# Designing a minibinder against ribosomal protein bS20

The target is bS20, a helical protein of the bacterial small ribosomal subunit.

Target sequence: MPNLRSAKKRVKTNEIKRLANNIVKSKMKTFVKKTYESISSGNKSEADLLIRDAFSSIDRAAKKNLIHKNYASRHKARLSKALATIQG

Starting binder, 85 residues: MKKLLEELKKFGEKESKKFSKEIAEEVKTVLEIAEKVLKKKGKKHAIKFAEIMFEDLIDDIEDDEDGEFEKLRLEEFFEIFVKIL

Predicted starting complex, target first:
Amino acid sequence: MPNLRSAKKRVKTNEIKRLANNIVKSKMKTFVKKTYESISSGNKSEADLLIRDAFSSIDRAAKKNLIHKNYASRHKARLSKALATIQG
Amino acid sequence: MKKLLEELKKFGEKESKKFSKEIAEEVKTVLEIAEKVLKKKGKKHAIKFAEIMFEDLIDDIEDDEDGEFEKLRLEEFFEIFVKIL
Repeated sequence: MPNLRSAKKRVKTNEIKRLANNIVKSKMKTFVKKTYESISSGNKSEADLLIRDAFSSIDRAAKKNLIHKNYASRHKARLSKALATIQG
Repeated sequence: MKKLLEELKKFGEKESKKFSKEIAEEVKTVLEIAEKVLKKKGKKHAIKFAEIMFEDLIDDIEDDEDGEFEKLRLEEFFEIFVKIL
């Protein structure tokens, strides 16, 4: 029979993991939003820095299986397309 | 251009009420950014940029029953947005 202490500890650990994963996803969405805002303003140096942070955040979320690989690829492609739309 | 931007803003405020609070805020962000692109690059680029951002927003919505309804509303909103511009 599994002991109650083990089950109780596993529940707490899983909740902490869920919270940490939500933080990773939230940071990713924030970087993506800031990158779109920066691209639209025309500040090339800021946009170039923010897109790198957004890509890193997207890749981190994909590595943790918080988002599917195809989703990560689509978001990065869209950010690149948005940058090209404004700069091109 | 100024009248068009005011019409777009008014439309966005009306339509955002059809969404959940979180989706409504994301829609407002798309419209604010599209307005900046409209001022800098014109209608064609603003529509393209907004399309990209709406695709992101639709992708982020969960696939449950409420999410499918929100996706349909966003698609309808974008179609009307393009007609306004």

The site is a helical surface where the target's Tyr36, Ile39, Ala82 and Ile86 lie among polar and basic residues, including Lys29, Ser40, His75 and Arg78. The binder meets it with its helices 2 and 3. All structures and outcomes here are computed, so they predict binding and do not measure it. Each design is compared with its parent, the best design up to that point.

## Along helix 3

Q: What happens when the binder's Asp60 is swapped for glutamine, D60Q?

A: Predicted binding is reduced, and the parent stays. Asp60 hydrogen-bonds to the target's Tyr71 and His75 and rests against Tyr71. With Gln60, the complex cannot be modelled reliably. Glutamine is longer and uncharged, and either difference could matter on so basic a surface.

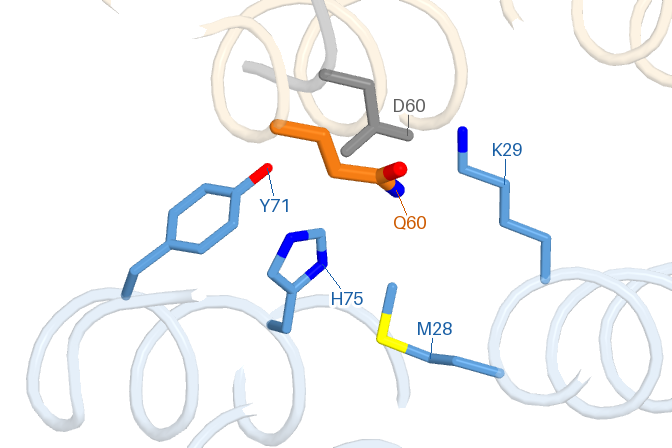
D60Q beside the target's Lys29, Tyr71 and His75, with the old side chain in gray, the new one in orange and target residues in blue. Throughout, dashed lines are the polar contacts of just the one model drawn; the text goes by what most predictions agree on, which may be fewer bonds.

Q: How does the binder fare with F49H?

A: It underperforms in silico, so the swap is dropped. The binder's Phe49 lies against the target's Tyr36, Ile39, Ser40, Ala82 and Ile86. The histidine design has no trustworthy pose to inspect, but a polar ring is plausibly a poor match for this mostly nonpolar patch.

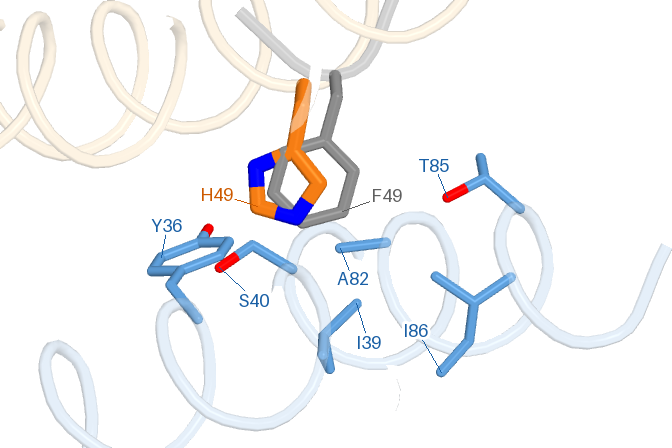
F49H among the target's Tyr36, Ile39, Ser40, Ala82 and Ile86.

Q: And with leucine at the same position, F49L?

A: This is a predicted gain, and the design becomes the parent. Leu49 keeps only Tyr36 and Ile86 of the phenylalanine's target partners, and the binder's Asp56 loses its hydrogen bond to the target's His75. These losses do not explain the gain. Taken with F49H, it suggests that the position needs nonpolar character but not a ring.

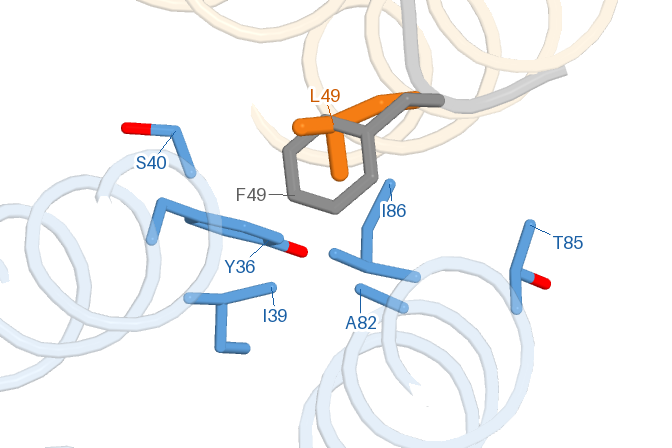
F49L with the target's Tyr36, Ile39, Ala82 and Ile86.

## The end of helix 2 and its neighbors

Q: What comes of pairing K40N in helix 2 with D56T in helix 3?

A: The pair is computed to be unfavorable and is not kept. In the parent, the binder's Lys40 hydrogen-bonds to the backbone of the target's Ser41. Its Asp56 hydrogen-bonds to the target's Tyr36, touches His75 and forms a salt bridge with Arg78. The new pose is uncertain, and this design alone cannot separate the swaps, though threonine lacks the charge for that bridge.

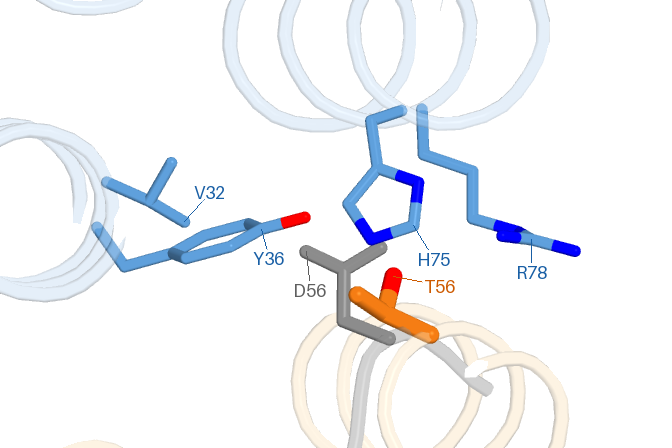
D56T near the target's Tyr36, His75 and Arg78.

Q: What does K41L do?

A: It brings a large predicted loss, leaving the parent in place. The binder's Lys41 leans on the target's Ile86 and hydrogen-bonds to its backbone, a bond that a leucine side chain cannot make. That may matter in this parent, but no dependable pose emerges to confirm it.

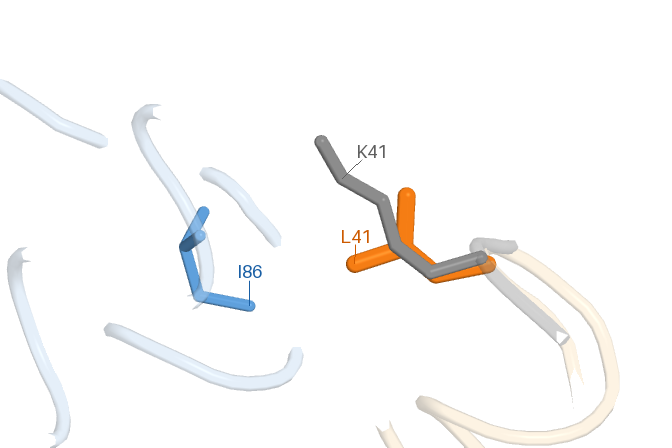
K41L next to the target's Ile86.

Q: How do V37A and K40N work together?

A: Predicted binding is improved, and both swaps carry forward. Ala37 touches the target's Ser40, as valine did. Asn40 stays against the target's Ser41, but its backbone hydrogen bond now goes to Ser40. The binder's His45 gains a hydrogen bond to the target's Thr85, and Leu49 reaches Ile39 and Ser40, while the binder's Lys48 and Asp59 slip off Thr85 and Tyr71, respectively. Shorter side chains may let the helices settle differently, though neither swap can take the credit alone.

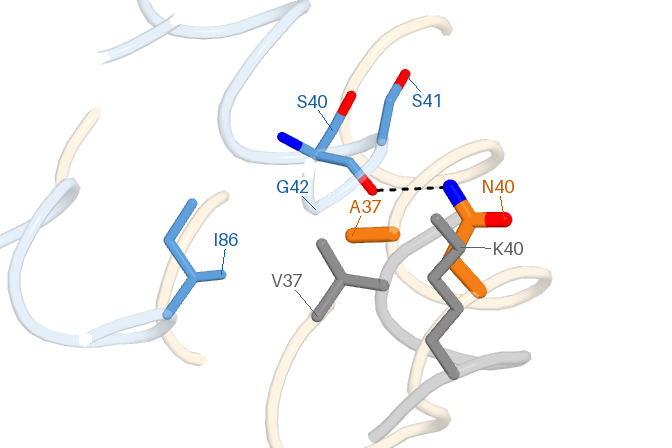
V37A and K40N by the target's Ser40, Ser41 and Ile86.

## The middle of helix 3

Q: Does it matter if the binder's Ile52 becomes its isomer, I52L?

A: Yes, the leucine design outperforms in silico and is the new parent. Either side chain lies against the target's Tyr36, Arg78, Lys81 and Ala82. Elsewhere, the binder's Lys48 is no longer close to the like-charged target Lys81, Lys41 bonds to the backbone of the target's Thr85, and Asp59 regains Tyr71. The contacts of binder Leu49 with Tyr36 and Asp56 with His75 weaken. Leucine suits helices better than isoleucine does, and may fit this spot more comfortably.

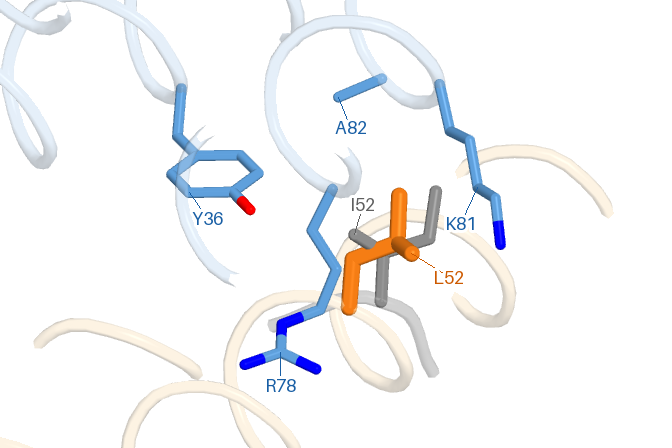
I52L amid the target's Tyr36, Arg78, Lys81 and Ala82.

Q: What about a polar side chain there, L52Q?

A: The result is a predicted loss, so Leu52 stays. Gln52 holds on to the target's Tyr36 and Arg78 but lets go of Lys81 and Ala82. The binder's Lys41 and His45 also lose contacts with the target's Thr85, although Asp56 bonds to His75 again. An amide is probably less suited than leucine to covering alanine and the hydrocarbon stem of lysine.

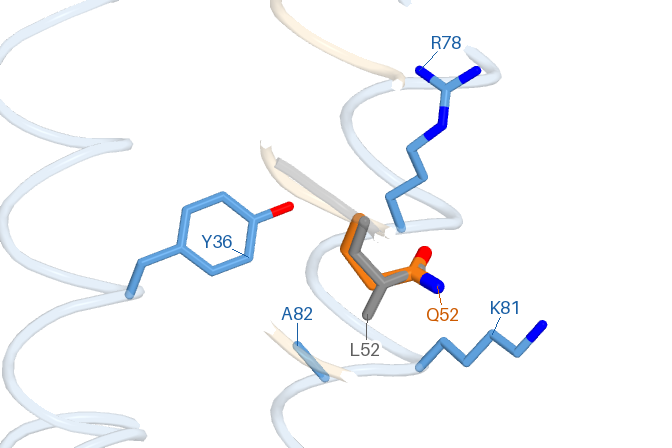
L52Q with the target's Tyr36, Arg78, Lys81 and Ala82.

## Along helix 2

Q: What follows from E22D together with E26R?

A: The combination is computed to be favorable, and it replaces the parent. This is surprising, because both binder glutamates formed salt bridges with the target's Lys29. Asp22 makes no lasting contact, and Arg26 puts a positive charge near that lysine. Farther off, the binder's Asp59 meets the target's His75, and Asp60 trades its hydrogen bond to His75 for one to Tyr71. The benefit may lie in that shift, since the local contacts do not account for it.

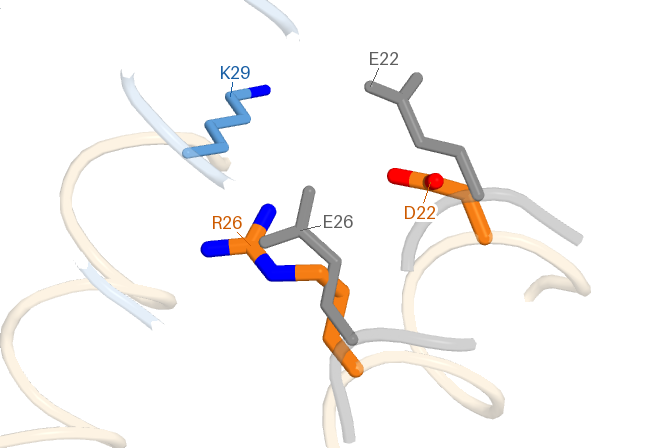
E22D and E26R near the target's Lys29.

Q: What is the effect of R26K with A37N?

A: Predicted binding is sharply reduced, and neither swap survives. Lys26 keeps a like charge near the target's Lys29, and Asn37 still touches Ser40. The binder's His45 loses its hydrogen bond to Thr85, and the target's Tyr36 exchanges contact with binder Leu52 for Leu49 and Asp56. Polar asparagine may be ill-suited to position 37, but the contacts explain little of so large a drop, and either swap could be responsible.

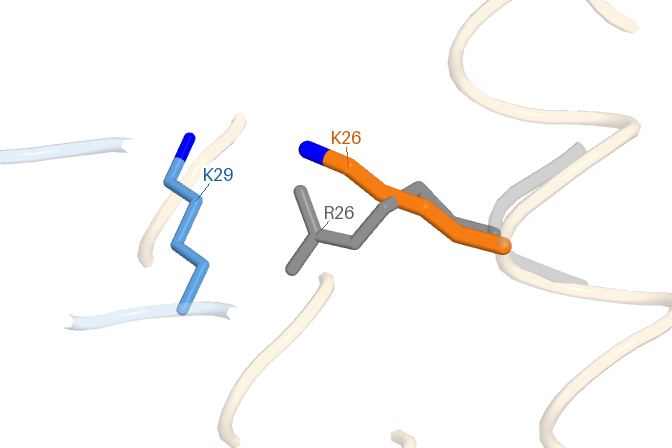
R26K facing the target's Lys29.

Q: How does K41L behave in the present parent, alongside M1S?

A: Predicted binding is essentially unchanged, and the parent is retained. The binder's first residue has no stable target contact either way. Leu41 gives up the lysine's hydrogen bond to the backbone of the target's Thr85 and rests against Ser40 and Ile86, while the binder's His45 shifts its bond to that backbone. These contacts may compensate. The contrast with the earlier K41L design suggests that a swap's cost depends on the surrounding sequence.

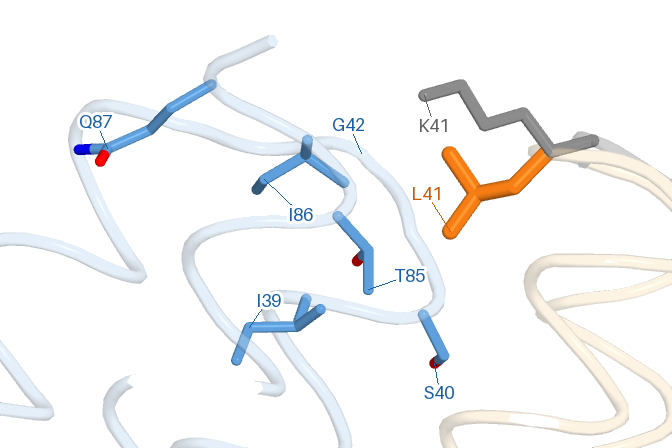
K41L beside the target's Ser40, Thr85 and Ile86.

Q: What if the charge at binder position 26 is removed, R26I?

A: This design underperforms in silico and is set aside. Ile26 ends the like-charge approach to the target's Lys29 but finds no steady partner. The binder's Asp56 and Asp59 lose some packing against the target's Arg78 and His75, respectively, though Asp56 gains a hydrogen bond to His75. Arginine may be helping indirectly, as removing the apparent repulsion brings no net benefit.

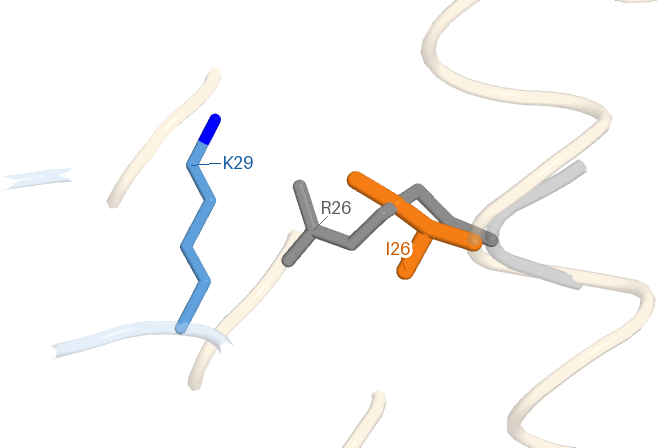
R26I opposite the target's Lys29.

## Across both helices

Q: What does D56T do on its own?

A: The swap is computed to be unfavorable, so Asp56 remains. Thr56 still touches the target's His75 and hydrogen-bonds to Arg78, but the salt bridge with Arg78 and the hydrogen bond to Tyr36 are gone. A new bond from the binder's Lys41 to the backbone of the target's Ile86 does not appear to make up for them. Aspartate seems to serve the arginine and tyrosine together, which fits the earlier predicted loss with K40N and D56T.

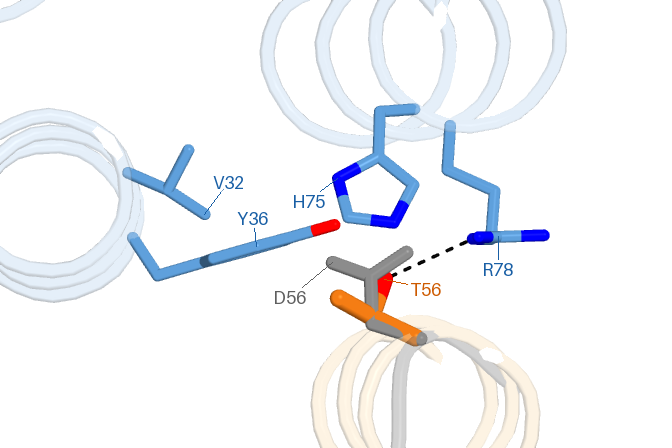
D56T among the target's Val32, Tyr36, His75 and Arg78.

Q: How does the binder respond to K36N with A37F?

A: Together they yield a predicted gain, and both enter the parent. Where the binder's Lys36 only touched the target's Ser40, Asn36 also hydrogen-bonds to it. Phe37 extends beyond alanine's contact with Ser40 to cover the target's Ile39, Thr85 and Ile86. The binder's Leu49 moves from Ile39 to Tyr36, its Asn40 leaves Ser41, and His45 loses its bond to Thr85. The wider nonpolar cover and the new hydrogen bond are both plausible contributors.

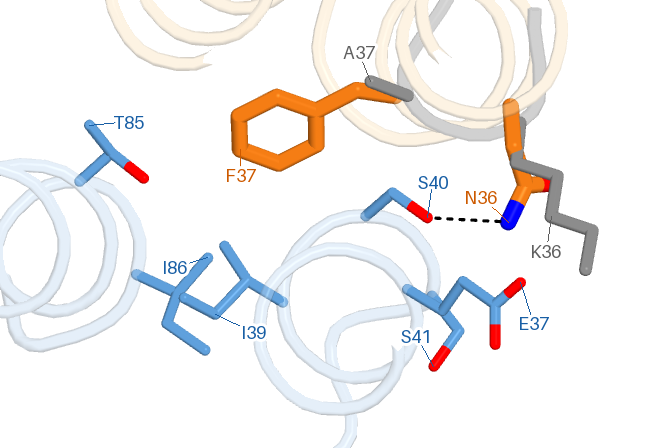
K36N and A37F by the target's Ile39, Ser40, Thr85 and Ile86.

Q: What happens with I33L and D60N?

A: The design underperforms badly in silico, and the parent stands. Leu33 keeps isoleucine's contacts with the target's Tyr36 and Glu37 and adds Ser40. Asn60 preserves the hydrogen bond to the target's Tyr71 but loses the salt bridge that Asp60 makes with Lys29 in this parent. Also lost are the contacts of binder Asn36, Leu49 and Glu55 that tie them to the target's Ser40, Ala82 and Arg78 by hydrogen bond, packing and salt bridge, respectively. The missing charge is a likely factor, in line with D60Q, but I33L may share the blame.

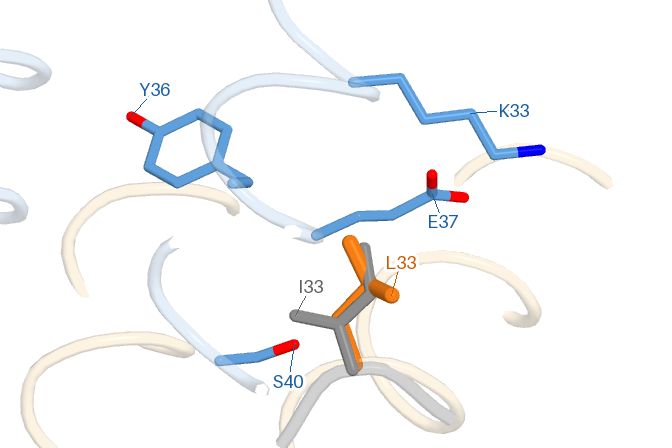
I33L with the target's Lys33, Tyr36, Glu37 and Ser40.

Q: What about a shorter side chain at binder position 40, N40S?

A: Predicted binding is reduced, so Asn40 is kept. Asparagine hydrogen-bonds to the backbone of the target's Ser40, whereas serine only grazes that residue. It is probably too short to make the bond.

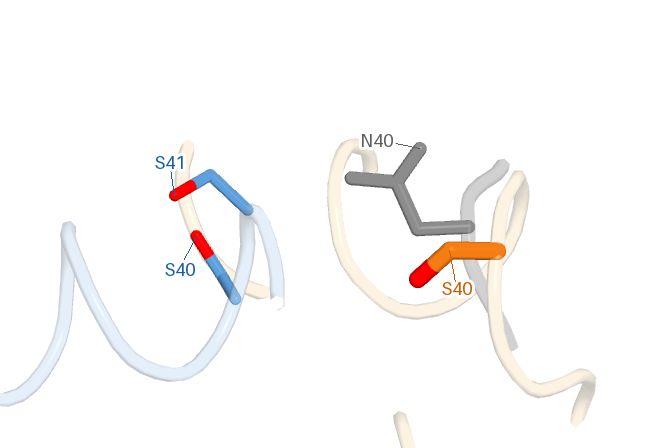
N40S near the target's Ser40 and Ser41.

## The whole interface

The best design overall is the one that adds K36N and A37F. It differs from the start by E22D, E26R, K36N, V37F, K40N, F49L and I52L. Its predicted binding is far better than the starting binder's, and its interface is modelled with confidence.

Final sequence: MKKLLEELKKFGEKESKKFSKDIAERVKTVLEIAENFLKNKGKKHAIKLAELMFEDLIDDIEDDEDGEFEKLRLEEFFEIFVKIL

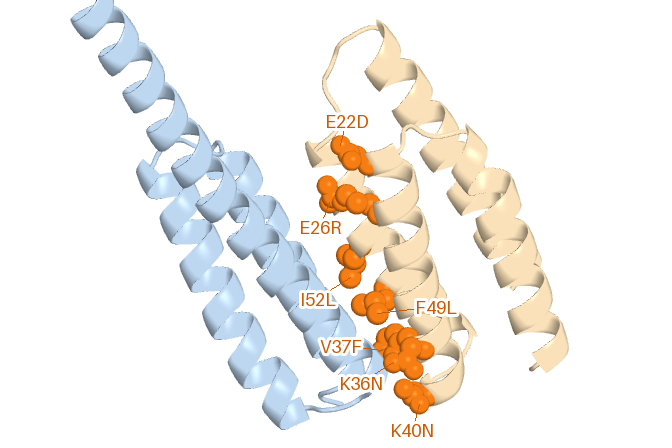
The final complex, with the target in pale blue, the binder in pale orange and side chains that differ from the start as orange spheres.

## What bS20 wants from a binder

The predictions favor a nonpolar center. The binder's Leu49 and Leu52 lie along the target's Tyr36, Arg78, Lys81 and Ala82, and Phe37, which arrived with Asn36, covers Ile39, Thr85 and Ile86. The binder's Ile33 and Met53 also rest on Tyr36.

Beside that center, the predictions favor acids facing the basic residues. The binder's Glu55, Asp56 and Asp59 pair with the target's Arg78, Asp59 also reaches Arg74, and Asp60 links Lys29 and Tyr71. At the other end, the binder's Asn36 and Asn40 supply hydrogen bonds to the target's Ser40.

They argue against polar replacements such as histidine at binder position 49 or glutamine at 52, against neutralizing Asp56 or Asp60, and against shortening Asn40 to serine. Leucine at 41 is neutral at best. Charge matching alone is an incomplete guide, since Arg26 is computed to do better than isoleucine despite lying near the target's Lys29.